# Editing an antibody Fv against an excisionase-family DNA binding protein

Target, an excisionase-family DNA binding domain protein from Caldicellulosiruptor acetigenus: MEIINLQKQREKIKRATYNIEEIAKLLGVSYKLASKLVHSKGFPKIQIGRRILVPKDLFWDWLKTNPEIKI

Starting antibody Fv: VH: EVQLVQSGAEVKKPGESLKISCKGSGYDFTKHEYGWVRQMPGKGLEWMGFIRPRSDEINYAPSFQGQVTISADKSISTAYLQWSSLKASDTAMYYCARGYSDSSDDFIYSWGQGTLVTVSS VL: DIQMTQSPSSLSASVGDRVTITCRASQSISNFLAWYQQKPGKAPKLLIYAASTLQSGVPSRFSGSGSGTDFTLTISSLQPEDFATYYCQQRYKTPDTFGQGTKVEIK

The predicted pose of the binder on its target:
């Protein structure tokens, strides 16, 4: 029972989040640069296992308050 | 199925340097994570760390930090494990291990054949 | 670091027996748990990932269960080719620790 619920919950989180490749596309930067940004302290992210996921709403809010991005 | 091909067995003396390799083929090298696993004679598997060539992210298990160097050369689809000064206690089988770096299924699905490293005086 | 404790460390069983191997994590790892089989002189082979998902090409007599801290690998009817050492590995948090291994001998 619990295993099936955990897998469905992970899929929901995936749909509500961007991965690093999507962040790179949205910002128009290289994957390497996007990865540095997402791993930086203060960037809005969820860590699930070894995976880093970026909540869509939090990313856009973060952009509004961070007009100059330093990596 | 894509195989990871590791460099051949090595016989070394304490204090010597060594760099062993793990070459991927058939898949995009940069979409994967490459880990290293030590197995000392008659012992279990030990996770050493990994590299993600696409982002240049490198991670070491604490007991291996400063003991080895993990690197990769994207131009030849090859990951490396390197010692600057071998010790007799480095005698072991070393496996490279390939996982998917951006998958929801976070596991190792491919292993190299292993490289036996023997360090003796 | 997350410690992974397997039990038993070894076992002896007959062809056709049901074999159960357990793996306990020192903290919750959700379902980020894999099982590997290693035969003497060979590289490990993936059997189960995400705690319960059977890898392609692995016989259906292998199954995995559990989540959180307690996990089980089951071989429903042991075959002669199943003698090997079995390892669990967590990939929830680095370093990606392995269990100590369980050696299965056929007798």
């Amino acid at each position: 029972m619990e295993i099936i619920n955990l897998q469905k919950q992970r899929e929901k989180i995936k749909r509500a989040t961007y991965n690093i490749e999507e962040i790179a596309k949205l910002l128009g930067v290289s994957y390497k640069l996007a990865s540095k940004l997402v791993h930086s302290k203060g960037f809005p992210k969820i860590q699930i296992g070894r995976r880093i996921l970026v909540p869509k709403d939090l990313f856009w809010d973060w952009l509004k308050t961070n007009p100059e991005i330093k990596i | 199925e894509v195989q990871l091909v590791q460099s051949g067995a090595e016989v070394k003396k304490p204090g010597e340097s060594l760099k062993i390799s793990c070459k991927g083929s058939g898949y995009d090298f940069t979409k994967h994570e490459y880990g290293w696993v030590r197995q000392m004679p008659g012992k279990g598997l030990e996770w050493m760390g990994f590299i993600r060539p696409r982002s240049d992210e490198i991670n070491y298990a604490p007991s291996f930090q400063g003991q080895v160097t993990i690197s990769a050369d994207k131009s030849i689809s090859t990951a490396y494990l390197q010692w600057s000064s071998l010790k007799a206690s480095d005698t072991a089988m070393y496996y490279c291990a390939r996982g998917y770096s951006d998958s929801s299924d976070d596991f190792i699905y491919s292993w190299g054949q292993g490289t036996l490293v023997t360090v003796s005086s | 670091d997350i410690q992974m404790t397997q039990s038993p460390s070894s076992l002896s069983a007959s062809v056709g027996d049901r074999v159960t191997i357990t793996c306990r994590a020192s903290q919750s790892i959700s379902n980020f748990l894999a099982w590997y089989q290693q035969k003497p002189g060979k590289a490990p082979k993936l059997l189960i990932y995400a705690a319960s998902t059977l890898q392609s090409g692995v016989p259906s007599r292998f199954s995995g269960s559990g989540s959180g801290t307690d996990f089980t690998l089951t071989i429903s009817s042991l075959q002669p080719e199943d003698f090997a050492t079995y390892y669990c590995q967590q990939r929830y948090k680095t370093p990606d620790t392995f269990g100590q291994g369980t050696k299965v001998e056929i007798k």

Binder residues carry the prefix VH or VL, and all others belong to the target. Numbering runs sequentially along each chain and follows no antibody scheme. Every structure and binding effect here comes from computation, not experiment.

The site combines helical residues, including R10, E21 and Y31, with the G49–R50 loop and its flanking strand residues I48 and R51. At the start, R50 forms salt bridges with VH E33, VH D106 and VL D96, while VL N31 and VL F32 meet R10. Off to one side, CDR-H2 reaches E21, Y31 and K32. The starting design is our first running best.

## VL Y92P

Problem: VL Y92, in CDR-L3, rests on G49 and makes a main-chain hydrogen bond with R50. What does proline do here?

Solution: The mutant is predicted to bind more weakly and is dropped. It has no reliable pose, but proline lacks an amide hydrogen and constrains the backbone, which may disturb the pairing with R50.

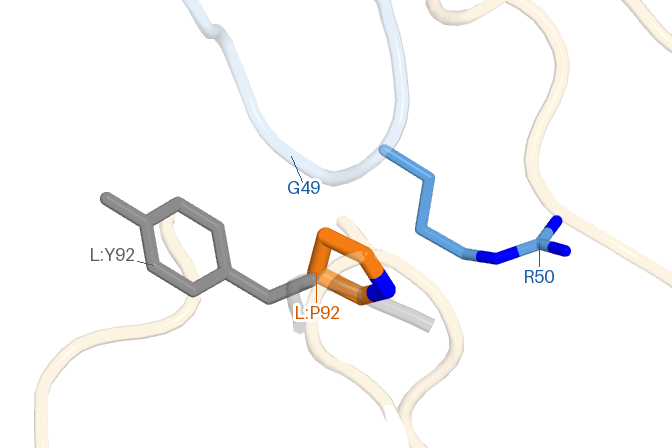
VL Y92P near G49 and R50 on the earlier pose, with the old side chain gray, the new one orange and target residues blue. These views use one predicted model apiece and draw its polar contacts as dashes; the description keeps to bonds found in a majority of the models.

## VH E33Y/E57K

Problem: VH E33, in CDR-H1, forms a salt bridge with R50, and VH E57, in CDR-H2, grazes H39. How do tyrosine and lysine fare in their places?

Solution: This is a predicted loss, so both acids stay. The model cannot place the mutant with confidence. Removing negative charge beside a basic site is a plausible cause, though neither edit is tested alone.

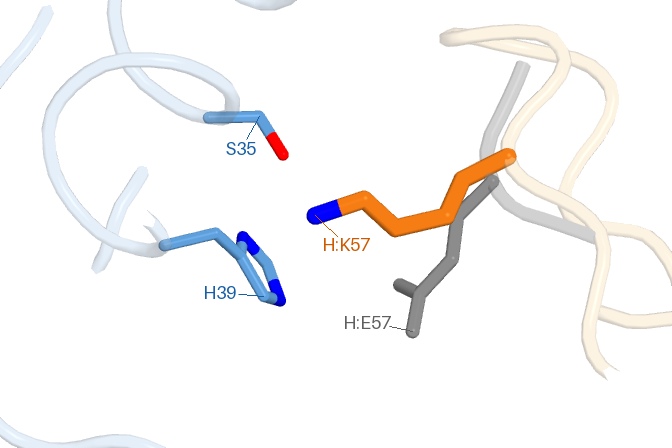
VH E57K near S35 and H39, overlaid on the earlier pose.

## VH S103F with VL S30W

Problem: VH S103, in CDR-H3, makes a backbone hydrogen bond to R51, while VL S30, in CDR-L1, has no lasting contact. What happens when both become aromatic?

Solution: The mutant is predicted to bind far more tightly and becomes the running best. In a shifted pose, VH F103 packs against R10, I13, I48, R51 and L53, and its backbone bonds to R10. VL W30 covers L6, R10, I13 and I48, and VH D102 gains a salt bridge with K14. The rings probably bury a hydrophobic patch that the serines were too small to cover, though their shares cannot be separated.

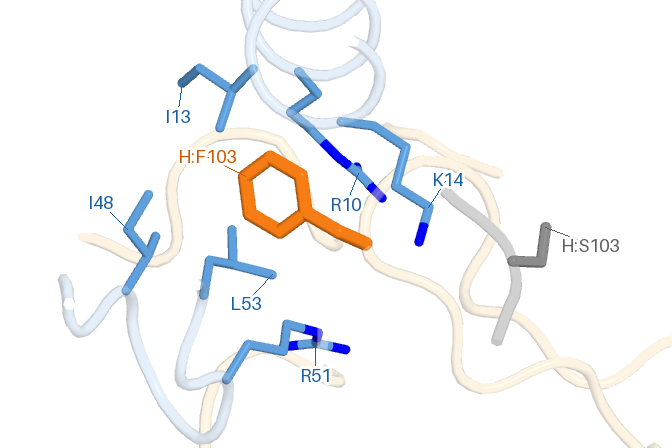
VH S103F among R10, I13, I48, R51 and L53, with the old binder overlaid on the new pose.

## VH F103S with VL F32V

Problem: VH F103 covers that patch, and VL F32 lies against R10 and R51. What follows from shrinking them to serine and valine?

Solution: The model finds binding far less likely and settles on no pose, so the running best stands. Two surfaces that cover the arginines are removed together, and either could matter.

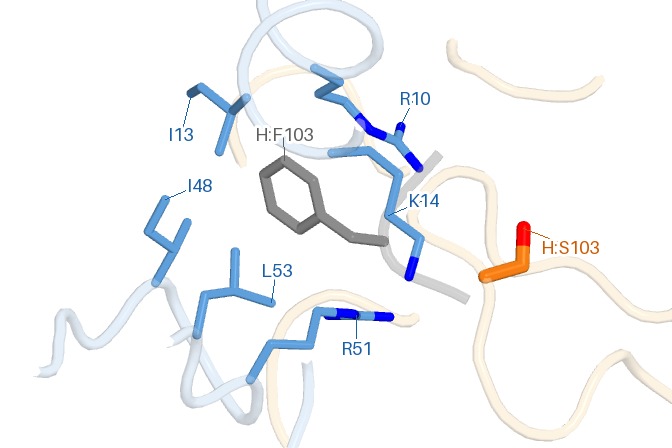
VH F103S near R10, I13, I48 and L53, overlaid on the earlier pose.

## VL N31S/F32L

Problem: VL N31 touches L6 and hydrogen-bonds to Q7 and R10, next to the VL F32 ring on R10 and R51. How do serine and leucine compare?

Solution: A large predicted loss rules the pair out. No dependable pose emerges. Serine may be too short for the hydrogen bonds, and leucine offers arginine no flat aromatic face.

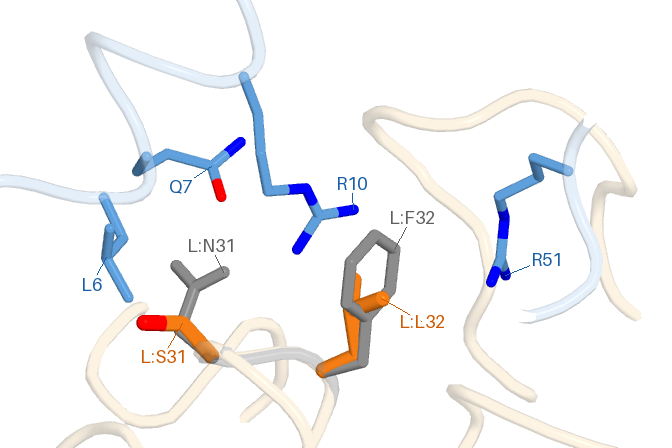
VL N31S/F32L near L6, Q7, R10 and R51, overlaid on the earlier pose.

## VH S101D

Problem: VH S101, in CDR-H3, hydrogen-bonds to R50. What does aspartate change?

Solution: This mutant is predicted to bind more tightly and takes over as the running best. VH D101 forms salt bridges with R50 and R51, and VH S104 gains contact with E11. A carboxylate beside two arginines probably accounts for the gain.

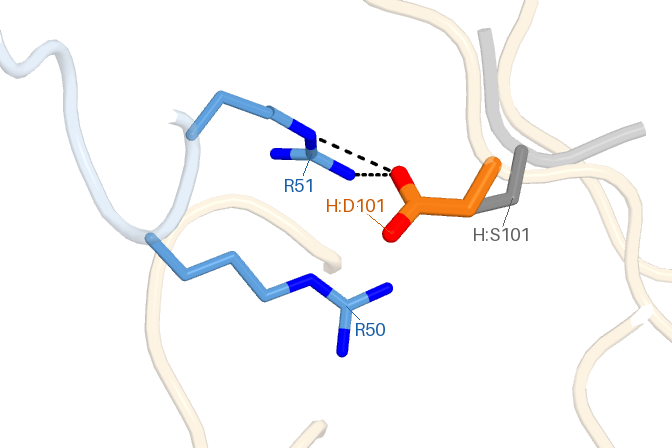
VH S101D beside R50 and R51.

## VH S55V with VL K93N

Problem: VH S55, in CDR-H2, touches Y31, and VL K93, in CDR-L3, touches G49. What do valine and asparagine bring?

Solution: The result is a predicted gain, and both edits join the running best. VH V55 packs against E21 as well as Y31, VL N93 reaches R50 as well as G49, and VH R52 no longer sits close to R50. Added packing, less positive charge near R50, or both may be responsible.

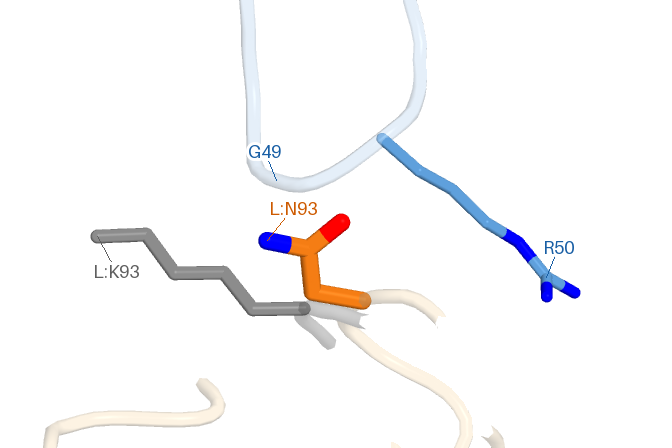
VL K93N beside G49 and R50.

## VH F103Y

Problem: VH F103 sits among R10, I13, I48, R51 and L53. What does adding a hydroxyl do?

Solution: Binding is predicted to weaken, so phenylalanine stays. Tyrosine keeps most contacts but trades I13 for K14, and VH S104 leaves E11. The polar tip seems to suit this hydrophobic patch less well.

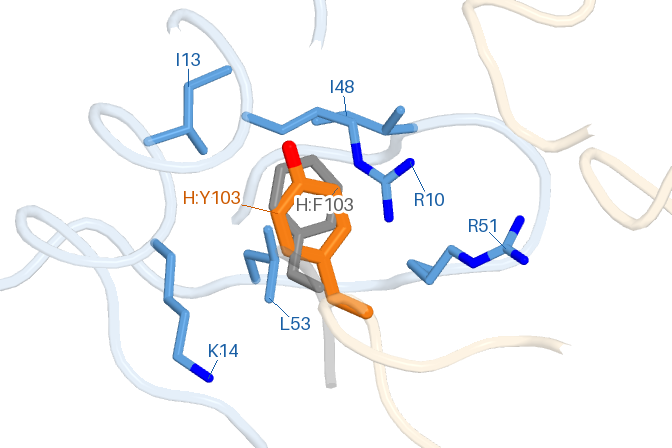
VH F103Y among R10, I13, K14, I48, R51 and L53.

## VH F103S with VL W30S

Problem: VH F103 and VL W30 share R10, I13 and I48. With the later edits in place, what happens if both return to serine?

Solution: The mutant is far less likely to bind, by the model, and is discarded. VH S103 holds no steady contact, VL S30 only brushes L6, and the bridge from VH D102 to K14 disappears. The later edits evidently cannot replace the aromatic pair.

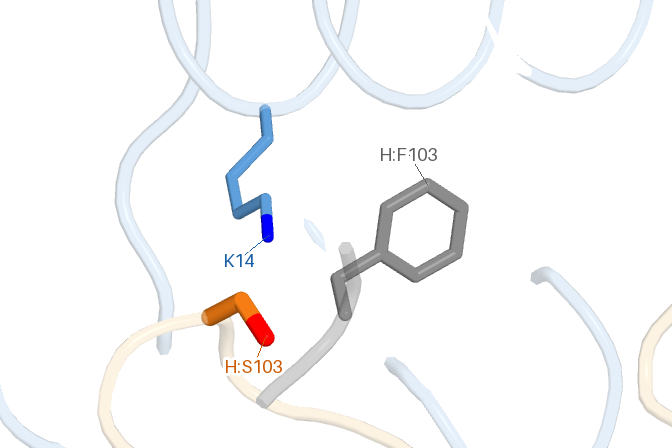
VH F103S with K14 drawn, the old binder overlaid on the new pose.

## VH E33G with VL Y92P

Problem: VH E33 now only skims R50, while VL Y92 packs on I48 and G49 and hydrogen-bonds to G49, R50 and R51. How do glycine and proline fare?

Solution: Predicted binding is much weaker, and neither edit is kept. Proline at VL 92 again comes with an unresolved pose, which points to disrupted backbone pairing, although the glycine may contribute.

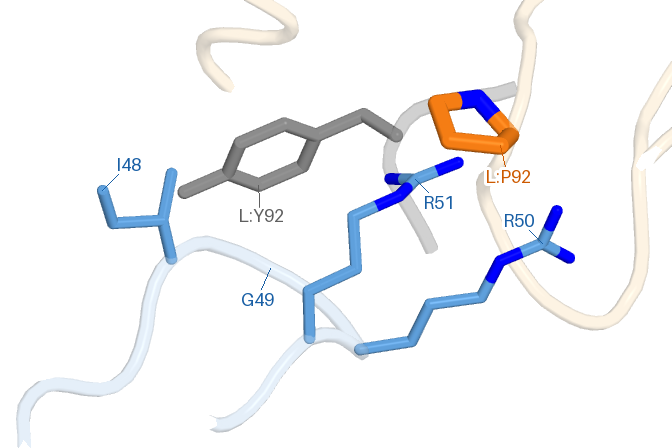
VL Y92P along I48, G49, R50 and R51, overlaid on the earlier pose.

## VH F50L with VL N31D

Problem: VH F50, in CDR-H2, has only slight contact with R50, and VL N31 bonds to Q7 and R10. What comes of leucine and aspartate?

Solution: The model predicts a large loss, leaving the running best unchanged. VH L50 remains marginal. VL D31 gains a salt bridge with R10 but loses Q7, as does VH S104, and VH D102 loses its bridge to K14. The new charge pair may not repay the disturbance along the helix.

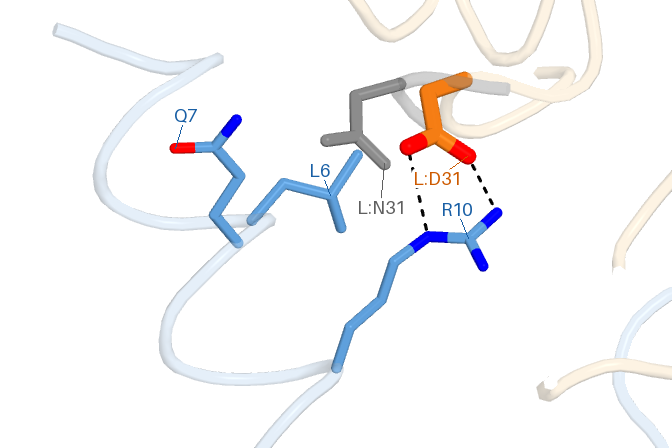
VL N31D beside L6, Q7 and R10.

## VH D102Y/D106Q

Problem: In CDR-H3, VH D102 forms a salt bridge with K14, and VH D106 does so with R50 and R51. What if both become neutral?

Solution: The mutant is predicted to bind more weakly, so the aspartates remain. VH Y102 merely grazes N19, and VH Q106 grazes R10 and R51. The lost salt bridges are the likely cost.

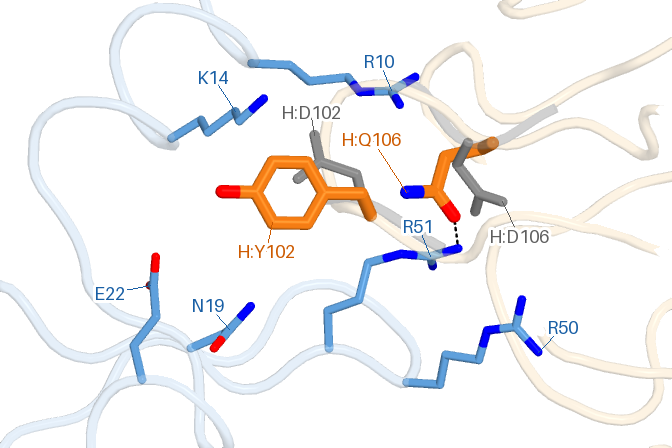
VH D102Y/D106Q near R10, K14, N19, R50 and R51.

## VL F32Y/T94V

Problem: VL F32 lies on R10 and R51, and VL T94 on R50. What happens when one gains a hydroxyl and the other loses one?

Solution: Binding becomes less likely, by the model, and the pair is set aside. VL Y32 adds a hydrogen bond to R10, and VL V94 still touches R50. However, VH D106 swaps R50 and R51 for R10, which may be a poor exchange.

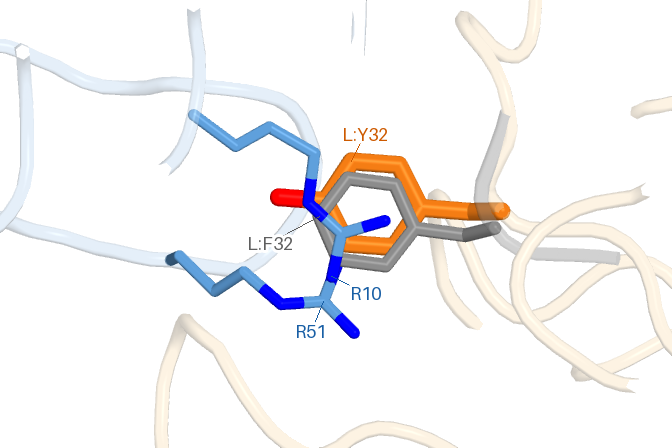
VL F32Y beside R10 and R51.

## VH S104F with VL N31T

Problem: VH S104 touches E11 and K14 and bonds to Q7 through its backbone, while VL N31 contacts L6, Q7 and R10. How do phenylalanine and threonine do?

Solution: This is a large predicted loss, and the running best holds. VH F104 packs against R10, I13, K14 and L53, VL T31 keeps only the bond to R10, and VH D106 loses R50. The extra ring may compete for the patch that VH F103 already covers.

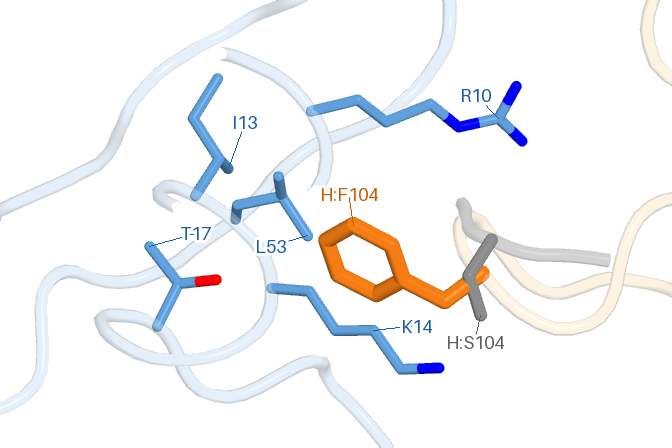
VH S104F near R10, I13, K14 and L53, with the old binder overlaid on the new pose.

## VH F103Q

Problem: VH F103 contacts I13, I48, L53 and the arginines R10 and R51. What does glutamine do in its place?

Solution: The mutant is predicted to bind far more weakly and is rejected. The pose shifts, VH Q103 finds no stable partner, and neighboring CDR-H3 contacts with Q7, E11 and K14 are lost. This single edit suggests that the nonpolar ring anchors the loop.

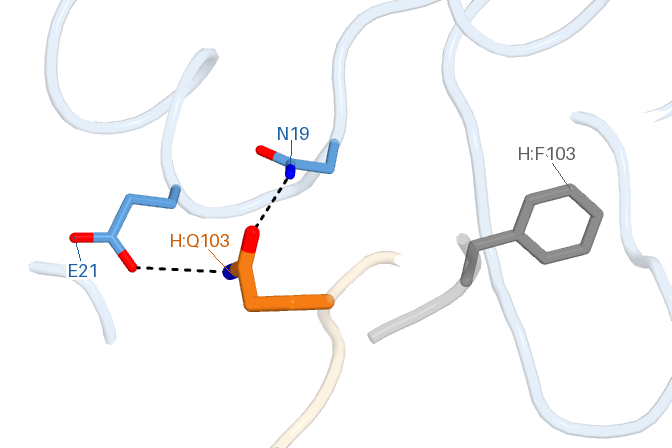
VH F103Q with N19 and E21 drawn, the old binder overlaid on the new pose.

## VH S104W with VL Y92I

Problem: VH S104 meets Q7, E11 and K14, and VL Y92 runs along I48 to R51. What do tryptophan and isoleucine change?

Solution: The model rates binding as much less likely, so neither is carried forward. VL I92 keeps its backbone bonds to R50 and R51 but loses G49. VH W104 lands on R10, I13, K14 and L53, while VH F103 leaves R10. Crowding by a second ring is again plausible, though the tyrosine's loss may also count.

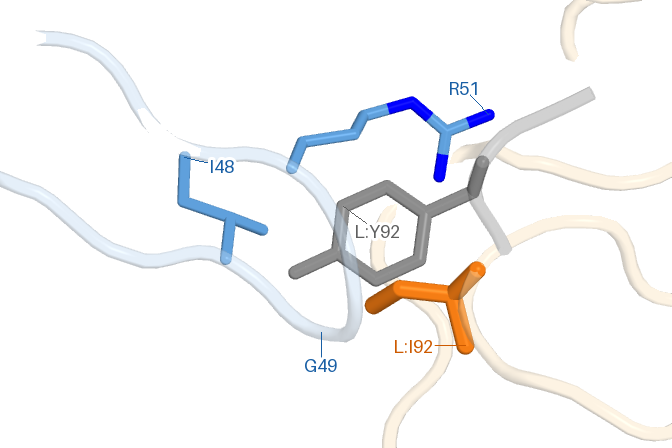
VL Y92I beside I48, G49 and R51.

## VH F50K

Problem: VH F50 makes only glancing contact with R50. What does lysine do here?

Solution: Predicted binding is about the same, and the running best is retained. VH K50 puts a like charge near R50, and CDR-L3 loses some contacts with R50 and R51. The contacts do not explain why this costs so little.

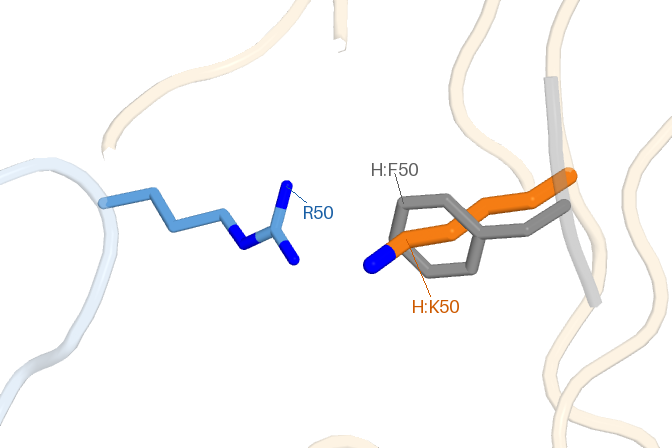
VH F50K beside R50.

## VH R54K with VL N31W

Problem: VH R54, in CDR-H2, packs against E21 and forms a salt bridge with it, and VL N31 bonds to Q7 and R10. How do lysine and tryptophan compare?

Solution: A large predicted loss follows, and both edits are dropped. VH K54 keeps the salt bridge but not the packing. VL W31 rests on L6, Q9 and R10 without the hydrogen bonds, and VH F103 loses R10. The bulky ring may unsettle the fit along the helix, though it is not tested alone.

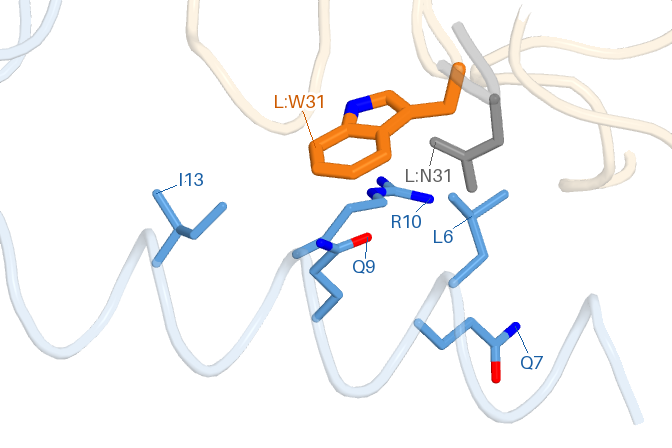
VL N31W near L6, Q7, Q9, R10 and I13.

## What the target wants

The overall best carries VH S55V/S101D/S103F and VL S30W/K93N. It has a confidently modelled interface and is predicted to bind far more tightly than the start.

Its sequence: VH: EVQLVQSGAEVKKPGESLKISCKGSGYDFTKHEYGWVRQMPGKGLEWMGFIRPRVDEINYAPSFQGQVTISADKSISTAYLQWSSLKASDTAMYYCARGYDDFSDDFIYSWGQGTLVTVSS VL: DIQMTQSPSSLSASVGDRVTITCRASQSIWNFLAWYQQKPGKAPKLLIYAASTLQSGVPSRFSGSGSGTDFTLTISSLQPEDFATYYCQQRYNTPDTFGQGTKVEIK

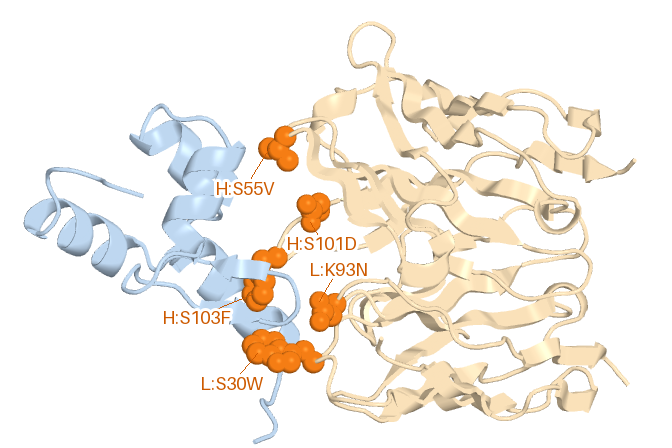
The final complex, with the target pale blue, the binder pale orange and side chains that differ from the start as orange spheres.

The predictions favor aromatic cover for the patch formed by L6, I13, I48, L53 and the side chains of R10 and R51. VH F103 has the clearest support, since tyrosine is a predicted loss and glutamine a large one. VL W30 and VL F32 complete the cover, although neither is edited alone.

Around the patch, the model favors aspartates at VH 101, 102 and 106, suited to K14, R50 and R51. The VH 101 edit is a predicted gain by itself, though its salt bridges are not among the final model's contacts. VL Y92 pairs with the G49–R50 loop beside a neutral VL N93, while VH R54 and VH V55 hold the edge at E21 and Y31.

The predictions also favor small polar residues facing Q7, namely VL N31 and VH S104. Every replacement there comes with a large predicted loss, albeit always alongside another edit. They argue against proline at VL 92, a polar residue at VH 103, a second ring at VH 104 and neutralizing the CDR-H3 acids.